The starting design was a 125-residue nanobody modelled against a MarR-type helix-turn-helix protein from Hyphomicrobiales.

Target: MSGEYDERFFPAVFKEVVGFHLRIAQEASFEAFGVMAGKANLKPGWYALLTILNEAGSMTPSELSKHCGRDRSTLTSTLKALAARELIQRERKSDDQRSYEVRLTAVGFDIQRRLHAIAIEHERRLDEILGQDKDMLLAMLRRIASRI

Starting nanobody: EVQLLESGGGEVQPGGSLRLSCAASGFTVRFSIMSWYRQAPGKQREWVSTIGRFGILYYAESVKGRFTISRDNAKNTLYLQMSSLRAEDTAVYYCAKWEYSPGPLGFPFEDYLYWGQGTLVTVKP

This is the structural model for those sequences.
Amino acid sequence: MSGEYDERFFPAVFKEVVGFHLRIAQEASFEAFGVMAGKANLKPGWYALLTILNEAGSMTPSELSKHCGRDRSTLTSTLKALAARELIQRERKSDDQRSYEVRLTAVGFDIQRRLHAIAIEHERRLDEILGQDKDMLLAMLRRIASRI
Amino acid sequence: EVQLLESGGGEVQPGGSLRLSCAASGFTVRFSIMSWYRQAPGKQREWVSTIGRFGILYYAESVKGRFTISRDNAKNTLYLQMSSLRAEDTAVYYCAKWEYSPGPLGFPFEDYLYWGQGTLVTVKP
Repeated sequence: MSGEYDERFFPAVFKEVVGFHLRIAQEASFEAFGVMAGKANLKPGWYALLTILNEAGSMTPSELSKHCGRDRSTLTSTLKALAARELIQRERKSDDQRSYEVRLTAVGFDIQRRLHAIAIEHERRLDEILGQDKDMLLAMLRRIASRI
Repeated sequence: EVQLLESGGGEVQPGGSLRLSCAASGFTVRFSIMSWYRQAPGKQREWVSTIGRFGILYYAESVKGRFTISRDNAKNTLYLQMSSLRAEDTAVYYCAKWEYSPGPLGFPFEDYLYWGQGTLVTVKP
């Protein structure tokens, strides 16, 4: 286990609060994924975007913005960083010289594949932690989301 | 404005100890994901240690048991206590602030790293 949770670092009143533990678990999961990506010299924030592009083949920034639920300026910054590393390339749409789509390069596909392997290992570790309780946990989480 | 200022580097004999500090401004260290990285000459920058938002500690295998990451919330400062230093620990050490947004499918969508300028640690042969 690469990290330790210590409830003594939190006010005692939160120890029985469901929302507190949901937040900690989500943050711990993000951090663990990020540590594994960082060991490979990869950015964890690339994974979702590269995966969307891998599945779609190519997309305009407007399509990406809609799929990601992110504003255009945030997405533009990420696309610039990926293009600077040659992970994506721009392709003009045949009918419109101002419009372009982005797609993965060969290097971008390789990076997506490596991040995907990390994501699979991350889920395997969660499965190991939860064991037989995973289905129960998912049911409880779905119940909260649907009834609250 | 986010600023990170590392200090505490220097020369040390093998087996020695150093404490690195990273004074932060423009944000609160207590509520941030903070990391140490290092870069030896001719090598890629490598991750050393992370302290999470809620105090979870992470270490690279090569430093586990020898290095301790901590923070002093009153001073808004991140620390790396290094002991049992070896020649391979010689590097420029960087403090980093890490931030991300939640993304689809339970993964971060994007992240930002802010870096200090680094502090040199030299462990004599």

The structures and binding effects described here, however plausible, were computed and never measured. Numbering runs sequentially along each chain, without an antibody scheme.

The nanobody sat on a mostly helical surface. In CDR2, R53 formed a salt bridge with target E27, while F54 lay against target F10, I24 and E27. CDR3 spread its aromatic rings and prolines over target F30, F33, P44 and Y47, and reached the target loop bearing R70.

## Candidate 1: Y58Q

For the Y58Q variant, predicted affinity fell relative to the start. This CDR2 tyrosine had hydrogen-bonded to target E31 and rested against E31 and V35. Glutamine can also hydrogen-bond, so the missing ring may have mattered, although the variant could not be placed reliably on the target.

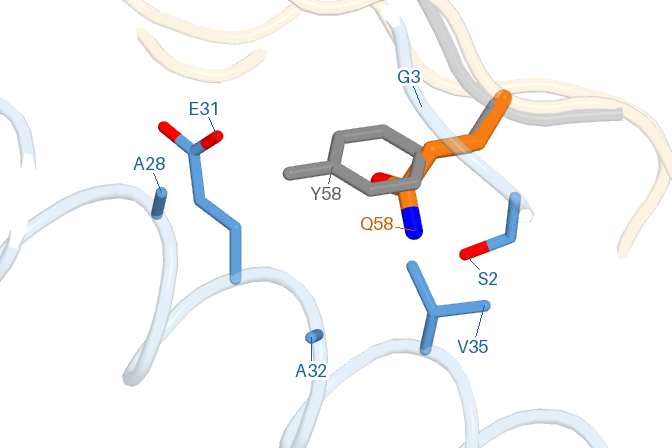
Y58Q overlaid on the earlier pose, with the old side chain gray, the new one orange, and target residues including E31 and V35 blue. Each close-up shows one of several predicted models, with close polar atoms joined by dashes; the discussion ignores those that don't recur across predictions.

## Candidate 2: F54L/P108W/E110D

In the F54L/P108W/E110D variant, the modelled hold on the target was far weaker, and its position uncertain. Leucine removed the ring beside target F10, tryptophan added bulk where proline had met target F30 and F33, and aspartate shortened a side chain that had hydrogen-bonded to target T78. Any of these could have contributed.

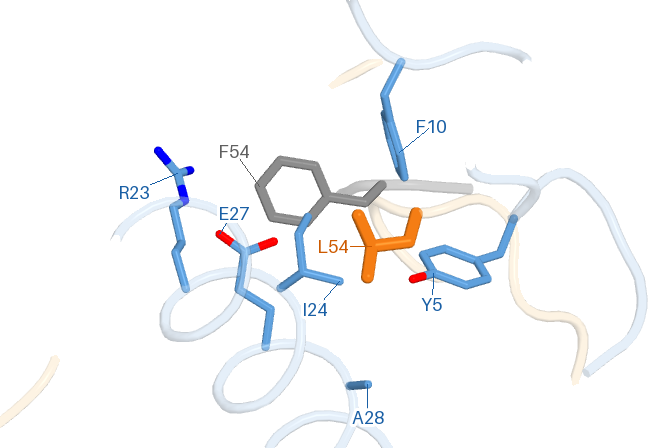
F54L near target F10, I24 and E27.

## Candidate 3: R53H/F54L/Y59N

Next came R53H/F54L/Y59N, all in CDR2, which greatly diminished predicted binding. No dependable pose emerged. Histidine, usually neutral, would probably sacrifice the salt bridge to target E27, but the F54 ring was lost too. Binder Y59 had made no consistent contact.

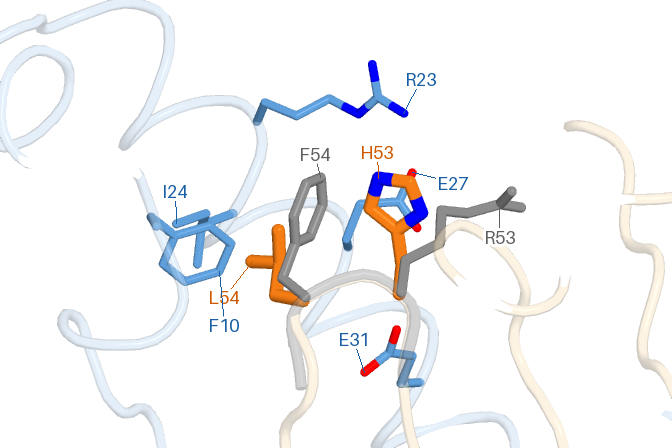
F54L and R53H overlaid on the earlier pose, near target F10, I24 and E27.

## Candidate 4: R53E/S101Q/P108M

On this prediction, R53E/S101Q/P108M made binding far weaker. The pose was unresolved, but glutamate would face target E27, plausibly turning attraction into repulsion. In CDR3, S101 had only grazed target R70, while methionine removed a proline that may have shaped the loop.

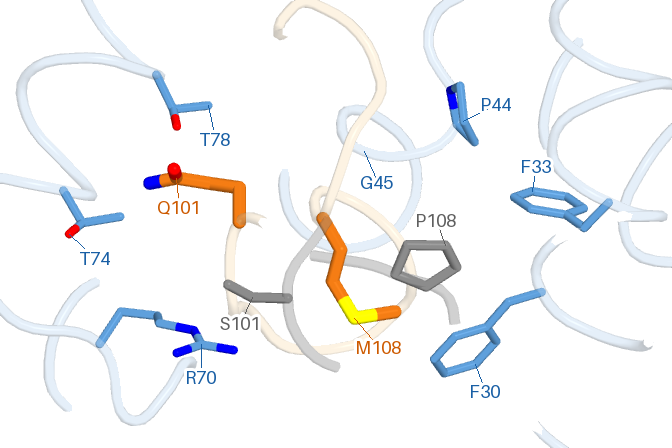
P108M and S101Q overlaid on the earlier pose, near target F30, F33 and R70.

## Candidate 5: S101Y/G106Y/P108F

CDR3 received S101Y/G106Y/P108F, and the computed outcome was a steep decline. Three compact residues near target R70, F30 and F33 became large aromatics. Crowding or an altered loop shape could explain the result, though no trustworthy pose was available to check.

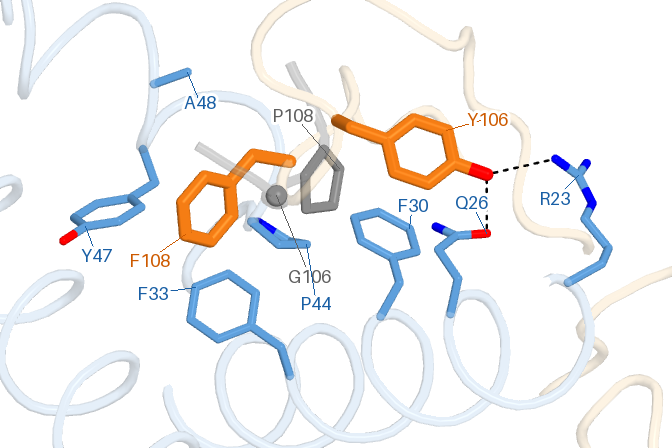
P108F and G106Y near target F30 and F33.

## Candidate 6: I33V

For the I33V variant, predicted affinity rose. This CDR1 residue lay against target E31 both before and after, so its contacts did not explain the gain. Valine keeps isoleucine's branching with one carbon fewer, and perhaps fitted more easily. This became the working design.

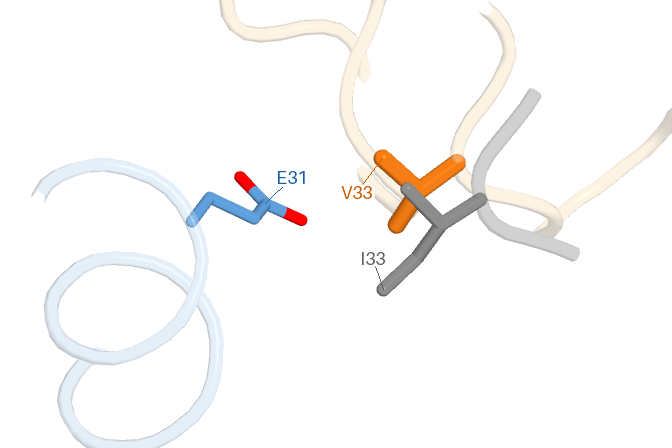
I33V beside target E31.

## Candidate 7: P102G/F107Y/E110Q

With P102G/F107Y/E110Q in CDR3, the modelled hold was far weaker than the working design's. G102 kept a backbone hydrogen bond to target R70 but lost contact with F30. Y107 retained target F33, Y47 and A119 as neighbours. Q110 hydrogen-bonded to target S77, while adjacent binder D111 lost packing against target K43 and G45. The new bond apparently could not offset the losses.

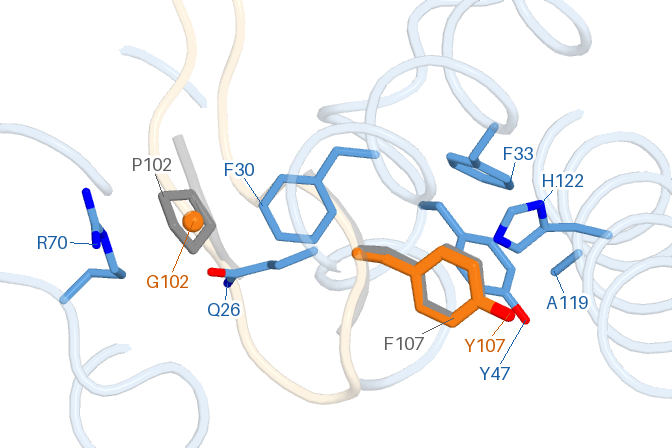
F107Y and P102G near target F30, F33, Y47 and R70.

## Candidate 8: F54M/Y58W/F109R

The substitutions F54M/Y58W/F109R sharply diminished predicted binding and left the placement unclear. Three aromatic contacts changed together: a flexible chain replaced the ring by target F10, a larger ring replaced the tyrosine by target V35, and a positive charge, possibly repelled, arrived near target R70.

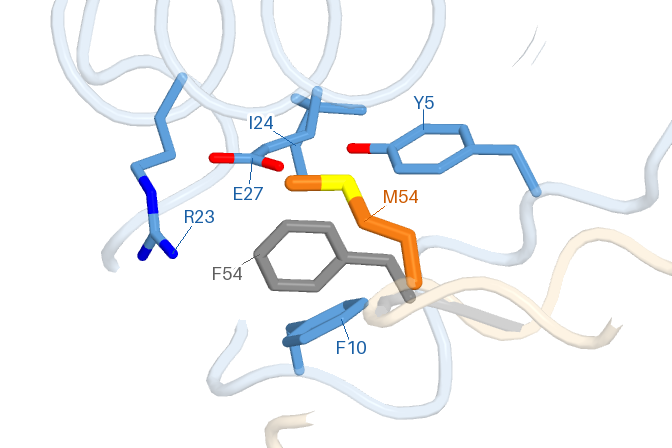
F54M overlaid on the earlier pose, near target F10, I24 and E27.

## Candidate 9: Y100D/F107A/F109Q

As modelled, Y100D/F107A/F109Q made binding far weaker, with no reliable pose. The substitutions stripped CDR3 of rings that had covered, respectively, target F30, the F33/Y47/A119 patch, and C68 and R70. Small or polar replacements would probably bury much less nonpolar surface.

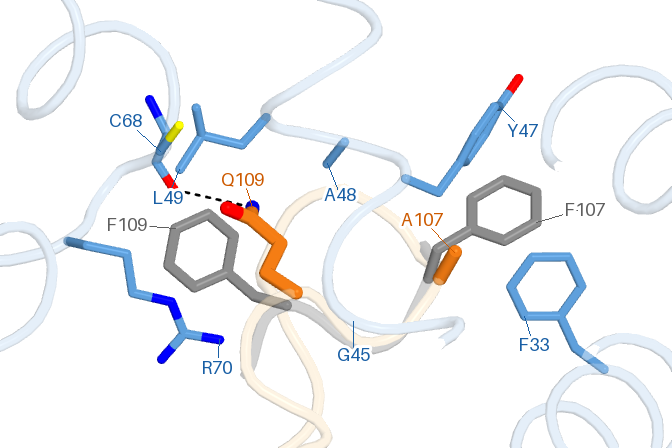
F109Q and F107A near target F33, Y47, C68 and R70.

## Candidate 10: R53K/S101R/L113N

The binder received R53K/S101R/L113N, and the predicted outcome was an improvement. K53 kept the salt bridge to target E27 and the backbone hydrogen bond to E31, without arginine's close approach to the positive target R23. Reduced repulsion was a plausible cause, though not an isolated one.

In CDR3, R101 merely brushed target R70, to which serine had hydrogen-bonded in the working design, and position 113 stayed at the fringe of target K43. Binder Y58 lost its contacts with target E31. All three substitutions were carried forward.

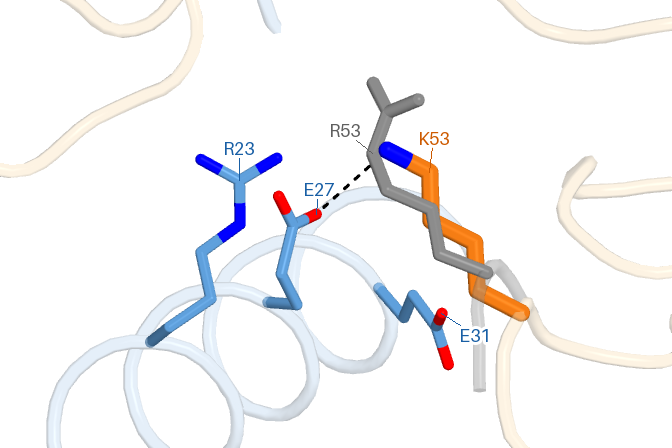
R53K near target R23, E27 and E31.

## Candidate 11: F31R/F54W/F109Y

For F31R/F54W/F109Y, predicted affinity fell steeply. Position 31 in CDR1 made no lasting contact either way. W54 gained a hydrogen bond to target E27, and Y109 one to the backbone of target L75. However, binder W98 lost contact with target F30, G34 and P44, suggesting that the larger side chains shifted the fit elsewhere.

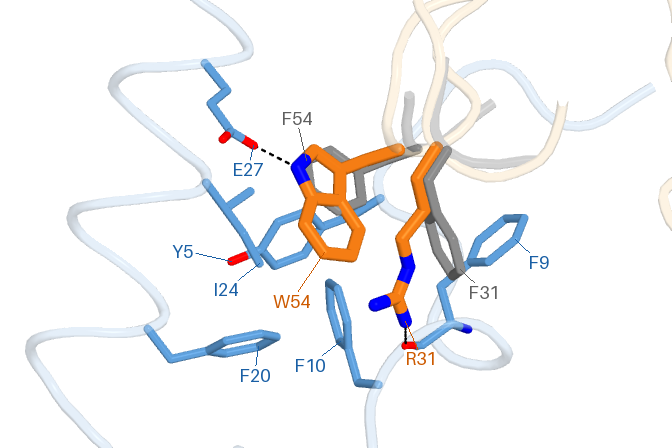
F54W and F31R near target F9, F10, I24 and E27.

## Candidate 12: K53R/P102G/P108W

In the K53R/P102G/P108W variant, the computed hold was far weaker, and no clear pose emerged. It restored the arginine that had approached target R23 and removed two prolines lying against target F30. Because proline restrains the backbone, CDR3 may have lost its shape.

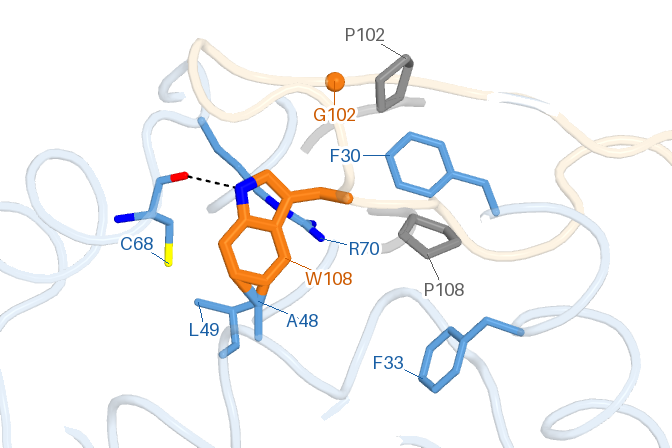
P108W and P102G near target F30, F33 and R70.

## Candidate 13: F109G

Examined alone, F109G greatly diminished predicted binding. The ring had rested against target R70, whereas glycine scarcely reached R70 or G45. Binder W98 also lost contact with target F30 and G34. This isolated position 109 as important, whether through ring packing or because glycine loosened CDR3.

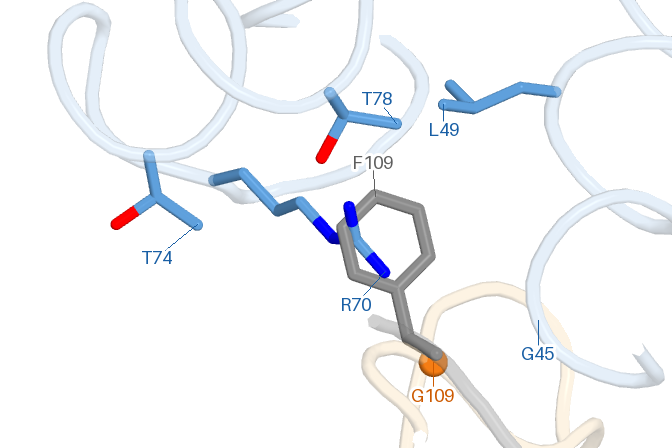
F109G near target G45, L49 and R70.

## Candidate 14: F54W/I56G/P102W

On this prediction, F54W/I56G/P102W made binding far weaker. W54 again hydrogen-bonded to target E27, and W102 spread across target Q26, E27 and F30. G56 gave up light contacts near the target's N-terminus, binder F107 lost target A119, and binder P108 lost target F33. Added bulk may have displaced existing packing.

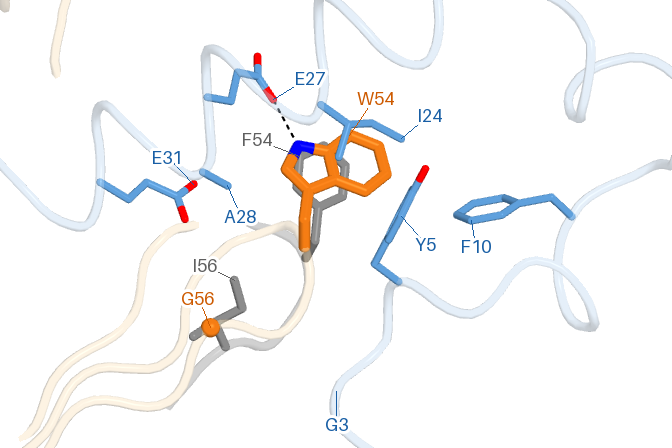
F54W and I56G near target G3, F10, I24 and E27.

## Candidate 15: P102G/P104L/F107Y

CDR3 received P102G/P104L/F107Y, and computed binding improved. Where P104 had touched target C68, leucine reached A48, L49 and C68, a nonpolar patch suited to its branched side chain. G102 only skimmed target F30, Y107 kept phenylalanine's partners, and binder G103 gained a backbone hydrogen bond to target R70.

P102G and F107Y had also appeared in candidate 7, suggesting that P104L helped here, E110Q hurt there, or both, although the parent designs differed. This became the working design.

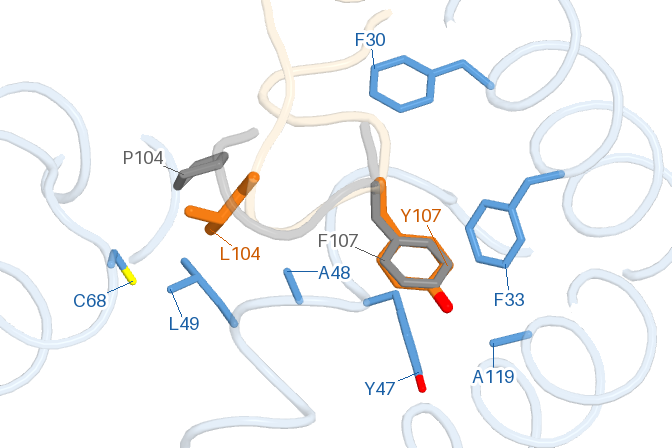
F107Y and P104L near target F33, Y47, A48, L49 and C68.

## Candidate 16: G52K/F54Y/Y100P

For G52K/F54Y/Y100P, predicted affinity dropped sharply. In CDR2, K52 traded glycine's backbone hydrogen bond to target E31 for packing against E31 and V35, perhaps crowding out binder W47 and T50, which both lost V35. Y54 moved from target I24 and E27 to F9 and F10, and P100 hardly reached target F30.

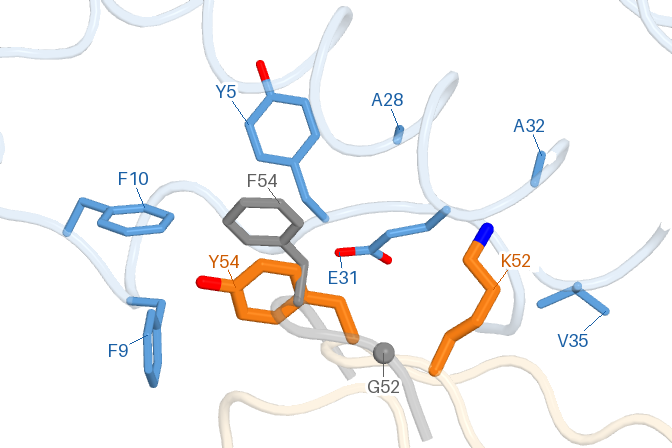
F54Y and G52K near target F9, F10, E31 and V35.

## What the predictions favored

The best design was candidate 15, carrying I33V/R53K/S101R/P102G/P104L/F107Y/L113N. It had a confidently modelled interface and was predicted to bind far better than the start.

Final nanobody: EVQLLESGGGEVQPGGSLRLSCAASGFTVRFSVMSWYRQAPGKQREWVSTIGKFGILYYAESVKGRFTISRDNAKNTLYLQMSSLRAEDTAVYYCAKWEYRGGLLGYPFEDYNYWGQGTLVTVKP

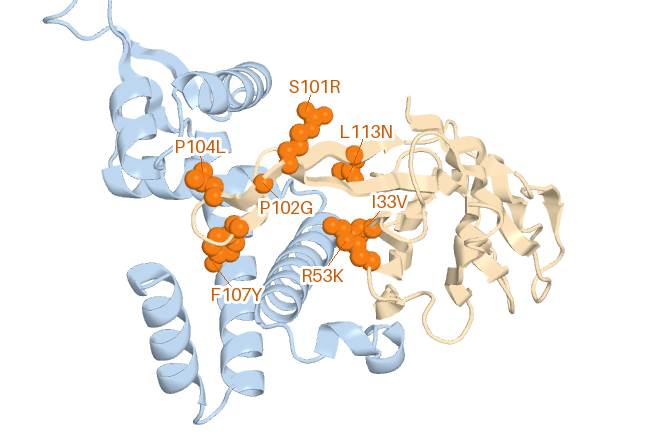
The final complex, with the target pale blue, the binder pale orange, and side chains that differ from the start as orange spheres.

The predictions favored a largely hydrophobic CDR3 face: W98 against target G34 and P44, Y100 and P108 around target F30, a ring at 107 against target F33, Y47 and A119, and leucine at 104 against target A48, L49 and C68. F109, which finished beside target L49 and T78, had direct support from a single substitution.

In CDR2, they favored glycine at 52, lysine at 53 paired with target E27 and clear of R23, phenylalanine at 54, and tyrosine at 58 over target E31 and V35. Valine was preferred to isoleucine at binder position 33. Framework W47 met target V35 and K39, and binder D111 formed a salt bridge with target K43.

They disfavored stripping interface rings or enlarging them to tryptophan, even when new hydrogen bonds appeared. Every candidate that replaced binder F54 or P108 fared far worse, so both looked worth keeping, though neither was ever changed alone.